Substitutions in a minibinder against an alphaproteobacterial histidine kinase

The surface the binder covers is mostly helical, with nonpolar side chains lying beside charged ones and a little loop between the helices. It belongs to a histidine kinase from Alphaproteobacteria, of which this sequence may be a single domain. Every structure and every effect on binding described here is a computational prediction, not a measurement.

The target sequence is MIIMDILNANQSDPVLATGDTRIERLLSIMMSEGIGSVVIKDMENPAYGIVTERSVISAMAKFGPGIFTQTARSLMTSPAPTCRPDDSIRQAMQSMTQLRTRHLLVTSGTDLHGLVSIGDLVKFRIRDTELENSVLRDIAGARMLSSGSHI

The starting binder, a 73-residue miniprotein, is QESFFEYAFDLAKKSKDPNDPRTLLAQIALLIAREKGFDDYRLKRVSFEEQARIFKELTGRDLSEFIEELAAQ

Folding the sequences together gives this model.
Amino acid sequence: MIIMDILNANQSDPVLATGDTRIERLLSIMMSEGIGSVVIKDMENPAYGIVTERSVISAMAKFGPGIFTQTARSLMTSPAPTCRPDDSIRQAMQSMTQLRTRHLLVTSGTDLHGLVSIGDLVKFRIRDTELENSVLRDIAGARMLSSGSHI
Amino acid sequence: QESFFEYAFDLAKKSKDPNDPRTLLAQIALLIAREKGFDDYRLKRVSFEEQARIFKELTGRDLSEFIEELAAQ
């Protein structure tokens, strides 16, 4: 199973905002869309950025109530951490660990295909593991029957 | 108030302004709940005192003081 399979199953595009987007607007987007991250296309940066729930919490620690004078540009991680659409779940989980992130933008060249979270990877890893175990049990059962195993 | 959402929304109702800091606090409360991985059942049962402990754990700040400073803006 590859990352593109996850994007196709989720059938939702990432939400984008500009670097000038104020924090209260970002919070409103996260709540109304039911999402934990917003992709930032900042005209002053050639790469995409990302603002996550953790980004907002970290900014609260740094700025206190002053967070409400901040914008996406000041909160975001830029460049946003990425993976490829043809990466495996395992490769993407390894990237999240190495980059210390819970979200990856899915890109190929300049094309943005979507975004995956650690929750997405865990969910589909469980499905992938369950399918593999089911196949292994079927093969073991078939071998036992064909070998004429006696109880 | 017995739930995190109910408490946060009650604070927001007192403002009657969607851009009021108390409305924004309700939104922050929801983000904190998601960061801690609370499901809908648990969100209804998080007390204000537990929210204050979580807020201090995540931000290092006192929740009551944060609310007061925010309201003074």

Substitutions always refer to the binder, and each trial is compared with the best design so far.

Trial 1 makes Q27P and L30V in the binder's second helix. The starting design cannot be placed reliably on the target, so neither old residue has contacts to describe. The pair is strongly favored by the calculation and is carried forward. P27 now rests against target M31, and V30 just grazes it. Two compact nonpolar side chains probably suit the methionine and let the helix sit close, although their contributions cannot be separated.

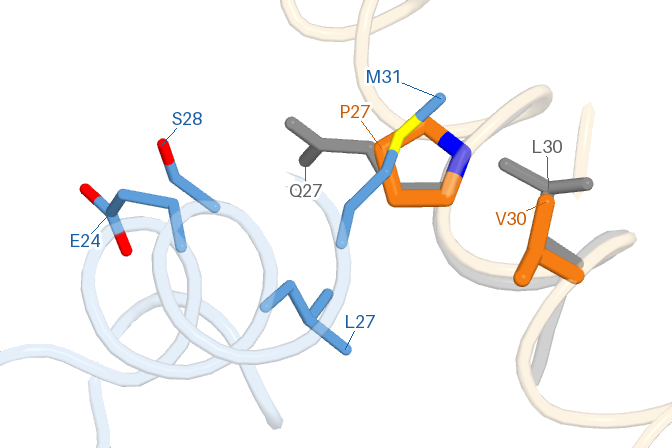
Q27P and L30V beside target E24, L27, S28 and M31, with old side chains gray, new ones orange and target residues blue. Dashes in these pictures mark polar contacts in a single prediction; only those that persist from model to model count as bonds in the text.

Trial 2 combines L24I, I28V and R61F. Binder L24 touches target E24 and F68, and I28 lies against target M60. Binder R61, in a loop, hydrogen-bonds to the backbone of target M60, A61 and K62 and leans on G64. The variant is a far poorer predicted binder, with no dependable placement. Phenylalanine cannot make those hydrogen bonds, and the other two substitutions reshape nonpolar contacts, so any of the three could contribute.

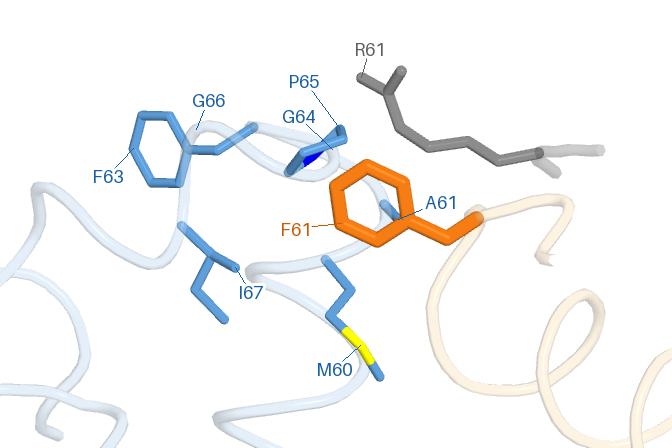
R61F near target M60, A61, F63 and G64, with the variant laid onto the earlier design's pose.

Trial 3 makes R61L alone, replacing the arginine that bonds to the target backbone. The modelled interface deteriorates sharply. Leucine only brushes target M60 and G64. Arginine can offer several hydrogen-bond donors to backbone carbonyls at the end of a helix, and leucine has none on its side chain, which likely explains the loss.

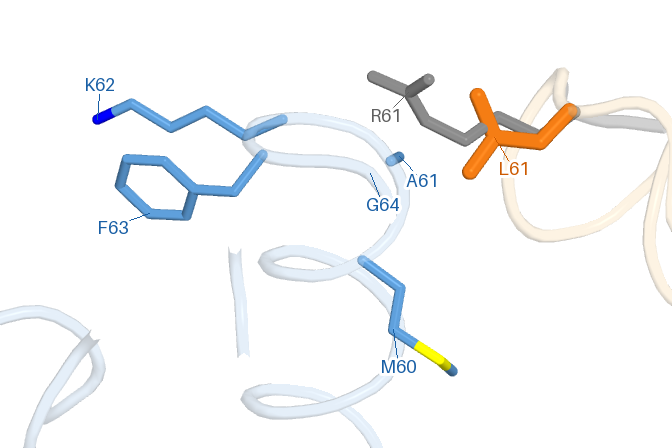
R61L beside the target stretch from M60 to G64.

Trial 4 is F66A, in the binder's fifth helix, where the ring lies across target G64 and P65. It is predicted to be highly deleterious, and the binder no longer finds a settled position. Glycine and proline present a shallow surface that a flat ring covers well, and a methyl group is presumably too small to do so.

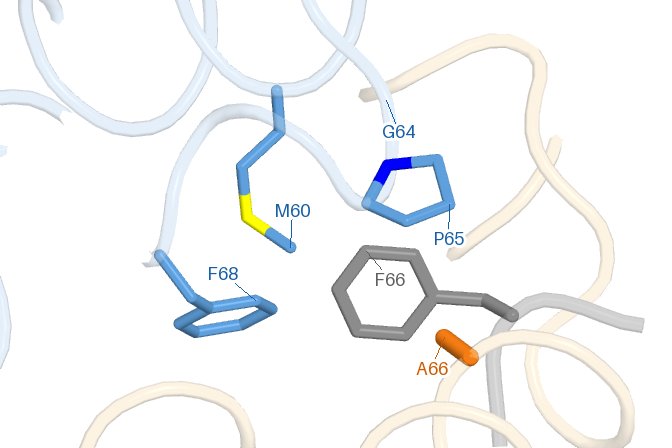
F66A with target M60, G64, P65 and F68.

Trial 5 pairs L24N with P27L. The leucine contacts target E24 and F68, and the proline contacts target M31. The calculation strongly disfavors the pair and yields no reliable complex. Asparagine puts a polar amide where leucine met an aromatic ring, and a larger residue at 27 may crowd the methionine. Either could be responsible.

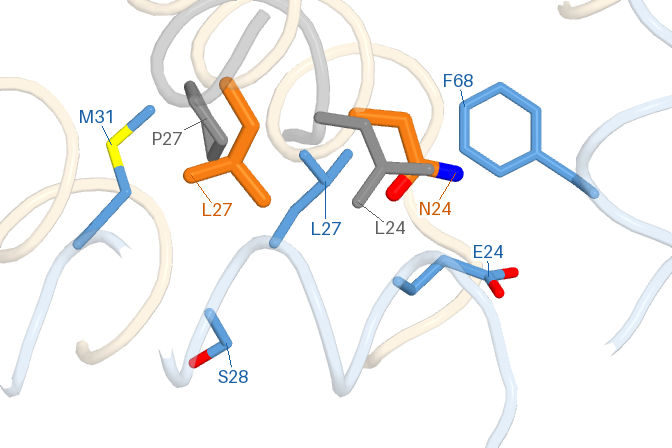
L24N and P27L near target E24, L27, M31 and F68.

Trial 6 makes N19D in a binder loop, at a position that has no persistent contact with the target. It is predicted to be beneficial and is kept. The aspartate also stays clear of the target, so contacts do not explain the gain. An effect on the loop's own conformation is one possibility.

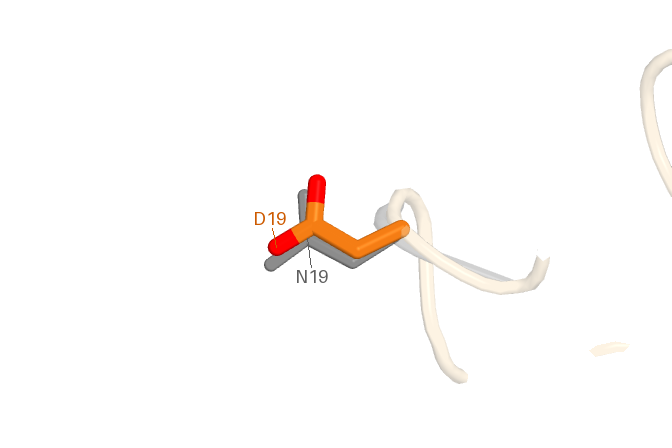
N19D, with no target residue close enough to be drawn.

Trial 7 brings together L31I, K36A and L43I. Binder L31 sits against target E53, V56 and I57, while the other two make no lasting contact. The modelled interface improves, and all three are carried forward. I31 retains E53 and I57 but leaves V56, and A36 and I43 remain off the interface. Elsewhere, binder I32 gains target M60 and binder L58 loses target I57. The branched isoleucine may seat the helix a little differently, but the gain belongs to the set as a whole.

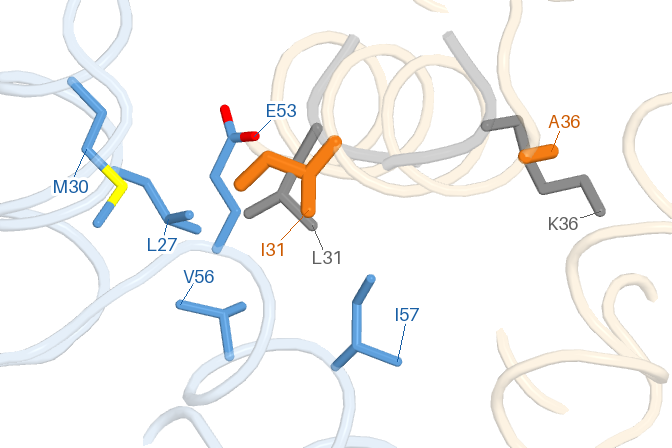
L31I and K36A, with target L27, M30, E53, V56 and I57.

Trial 8 is V46I, at a loop position with no stable target contact. It is predicted to be neutral and is not kept. Isoleucine does not engage the target either, and although binder R34 loses its packing against target E53, the prediction hardly changes.

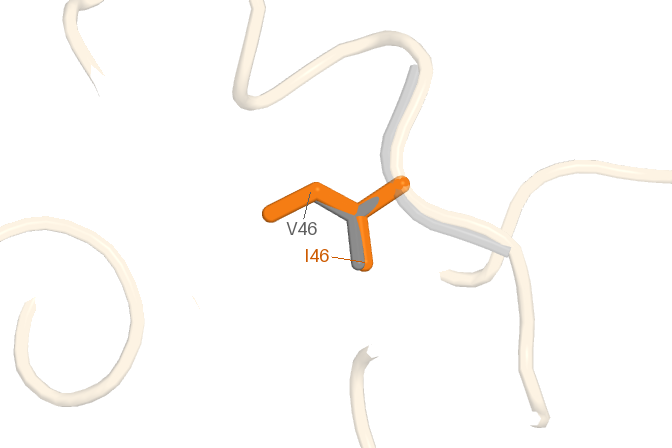
V46I, with the old binder laid onto the new pose and no target residue near enough to draw.

Trial 9 makes Q1S, D20S and Y41E, none of whose original residues holds a contact with the target. Together they are predicted to impair binding. The new residues also stay off the target, but contacts shift elsewhere. Binder P21, I28 and F55 pick up target F68, L27 and M60, respectively, while binder I32 loses M60 and R34 loses its packing against E53. The effect seems indirect, and added contacts evidently need not mean a better design.

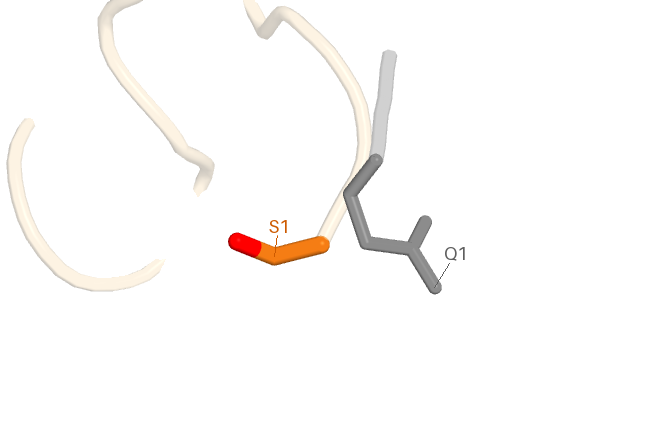
Q1S, with no target residue within drawing range.

Trial 10 makes R61F by itself, at the arginine that bonds to the backbone of target M60, A61 and K62. The calculation strongly disfavors it, and no trustworthy arrangement emerges. This substitution could therefore have sufficed for the result of trial 2. As with leucine, nonpolar bulk appears unable to replace the hydrogen bonds.

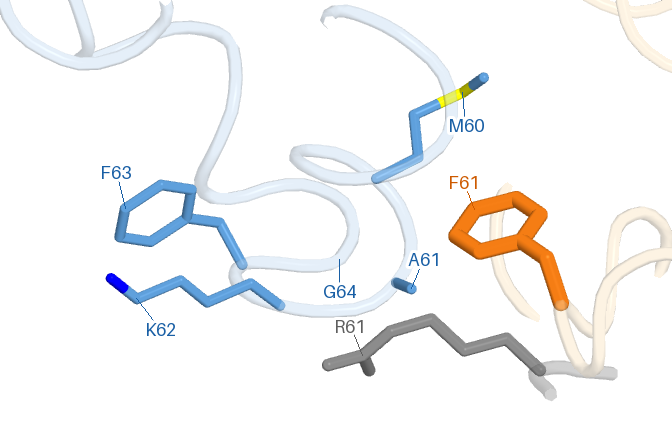
R61F beside target M60 through G64, with the variant laid onto the earlier design's pose.

Trial 11 combines A29V and Y41E, both at positions without a regular target partner. The result is a poorer predicted binder. Neither new residue engages the target, so contacts offer no explanation. Y41E is shared with trial 9 and might disturb the binder's own fold, but it is never tested alone.

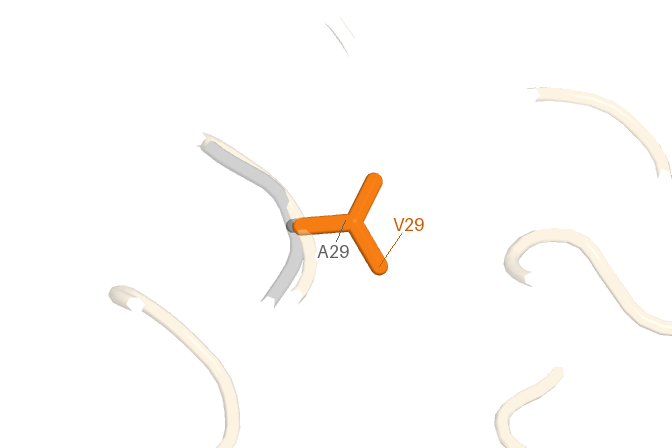
A29V, with no target residue close enough to appear.

Trial 12 makes E35Q, F66Y and E69D. Binder E35 forms salt bridges with target R54 and R102 and touches I57, F66 covers target G64 and P65, and E69 touches P65. Predicted binding is severely impaired. Q35 still touches I57 but trades both salt bridges for a hydrogen bond and packing with target E53. Y66 keeps the ring's contacts and adds a hydrogen bond to the G64 backbone, and D69 still meets P65. Binder I28 also loses a contact with target F68, and R61 its bond to K62. Removing the negative charge beside two arginines is a likely cost, though the other substitutions may share the blame.

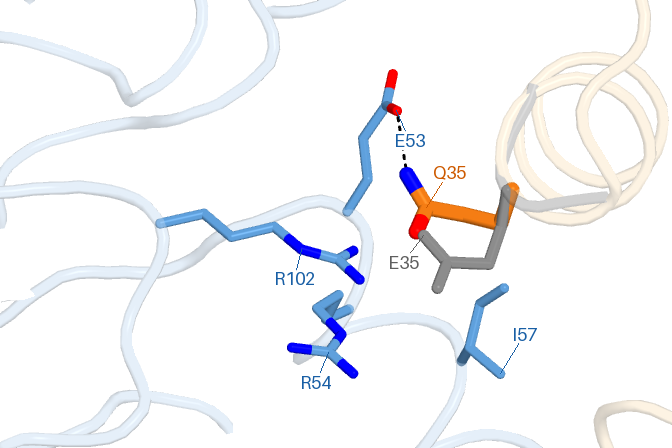
E35Q among target E53, R54, I57 and R102.

Trial 13 combines P27F, V30L and R61K. The proline and valine both lie against target M31, and the arginine holds the target backbone. The set is predicted to be very deleterious, leaving the binder's position uncertain. Larger side chains may not fit around M31, and lysine, though still positive, lacks arginine's broad array of donors. The trial cannot distinguish these explanations.

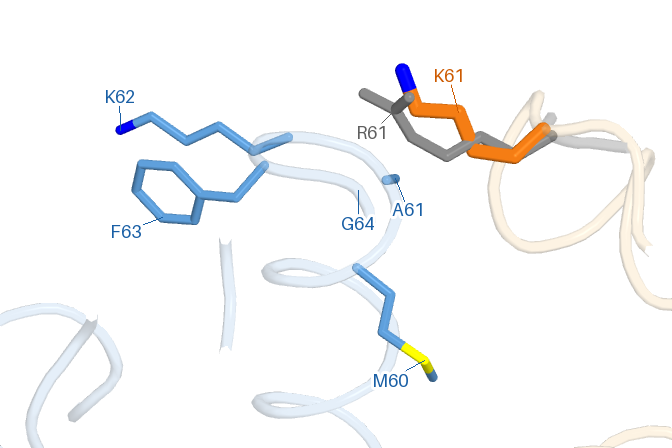
R61K alongside target M60, A61, K62, F63 and G64.

Trial 14 makes L24I, E35K and E69K. Binder L24 touches target E24 and F68, E35 pairs with target R54 and R102, and E69 rests on target P65. The modelled interface deteriorates greatly, and the binder shifts. I24 now meets target L27 and F68, K35 retains only I57, and K69 stays on P65. Binder I31 gains target V56, while I28 loses F68 and I32 loses M60. A lysine facing two arginines should be repelled, which agrees with trial 12, but again position 35 is not isolated.

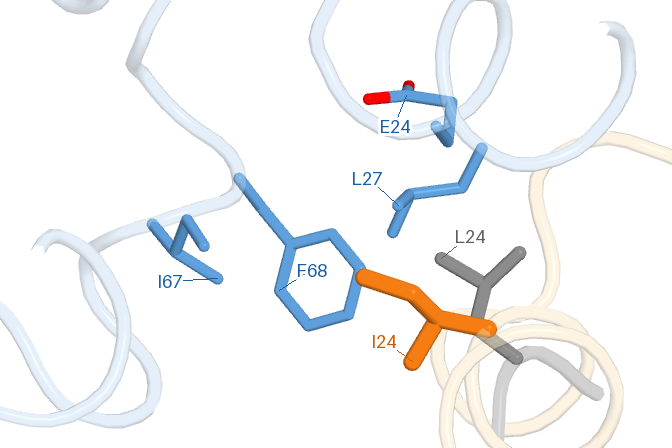
L24I near target E24, L27, I67 and F68.

Trial 15 is Q51F, in the binder's fourth helix, where the glutamine has no consistent target contact. The calculation is essentially indifferent, and the substitution is not kept. The ring finds no target partner, so the extra nonpolar surface probably has nothing to contribute.

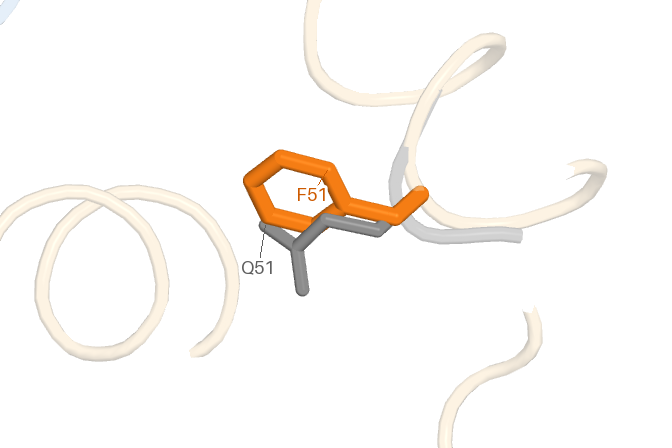
Q51F, with no target residue near enough to show.

Trial 16 makes P27I, I28M and I31N. Binder P27 touches target M31, I28 touches target M60 and F68, and I31 touches target E53 and I57. This is a much poorer predicted binder, with no well-defined complex. Three neighboring nonpolar contacts change at once, and a polar asparagine against I57 is one plausible cause, along with altered fit at the other two.

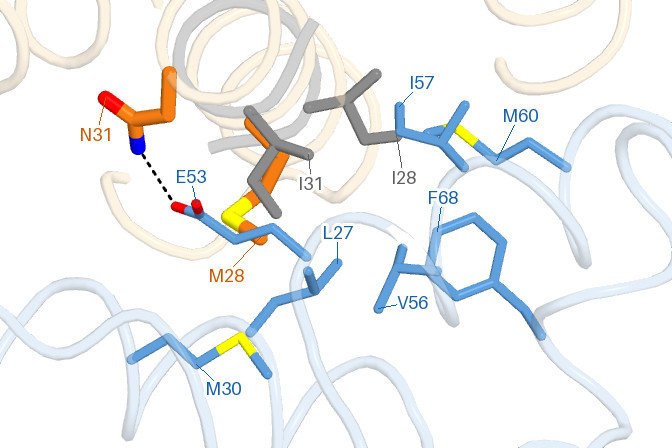
I28M and I31N with target L27, M30, E53, V56, I57, M60 and F68.

The best design overall comes from trial 7 and carries N19D, Q27P, L30V, L31I, K36A and L43I. It is a far better predicted binder than the start, and its interface is modelled with confidence.

Its sequence is QESFFEYAFDLAKKSKDPDDPRTLLAPIAVIIAREAGFDDYRIKRVSFEEQARIFKELTGRDLSEFIEELAAQ

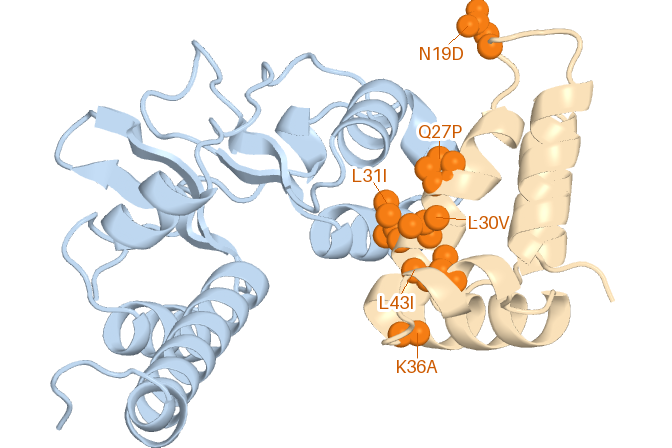
The whole final complex, with the target pale blue, the binder pale orange and side chains that differ from the start as orange spheres.

For this target, the predictions favor a binder helix with a closely fitted nonpolar face. Compact P27 and V30 meet target M31, while aliphatic L24, I28, I31 and I32 cover target F68, M60 and I57 between them. On the same helix, binder R34 forms a salt bridge with target E53, and an acidic residue at 35 complements target R54 and R102. Beyond it, binder T59 touches target A61, E69 touches P65 and L70 touches F68.

The clearest preferences, supported by single substitutions, are for arginine at binder position 61 to bond with the target backbone and for a large side chain, here phenylalanine, at 66 over target G64 and P65. The calculations argue against nonpolar residues at 61 and alanine at 66. Less certainly, because the evidence comes from combined substitutions, they also disfavor enlarging 27 or 30, placing polar residues at 24 or 31, removing the negative charge at 35, and putting glutamate at 41.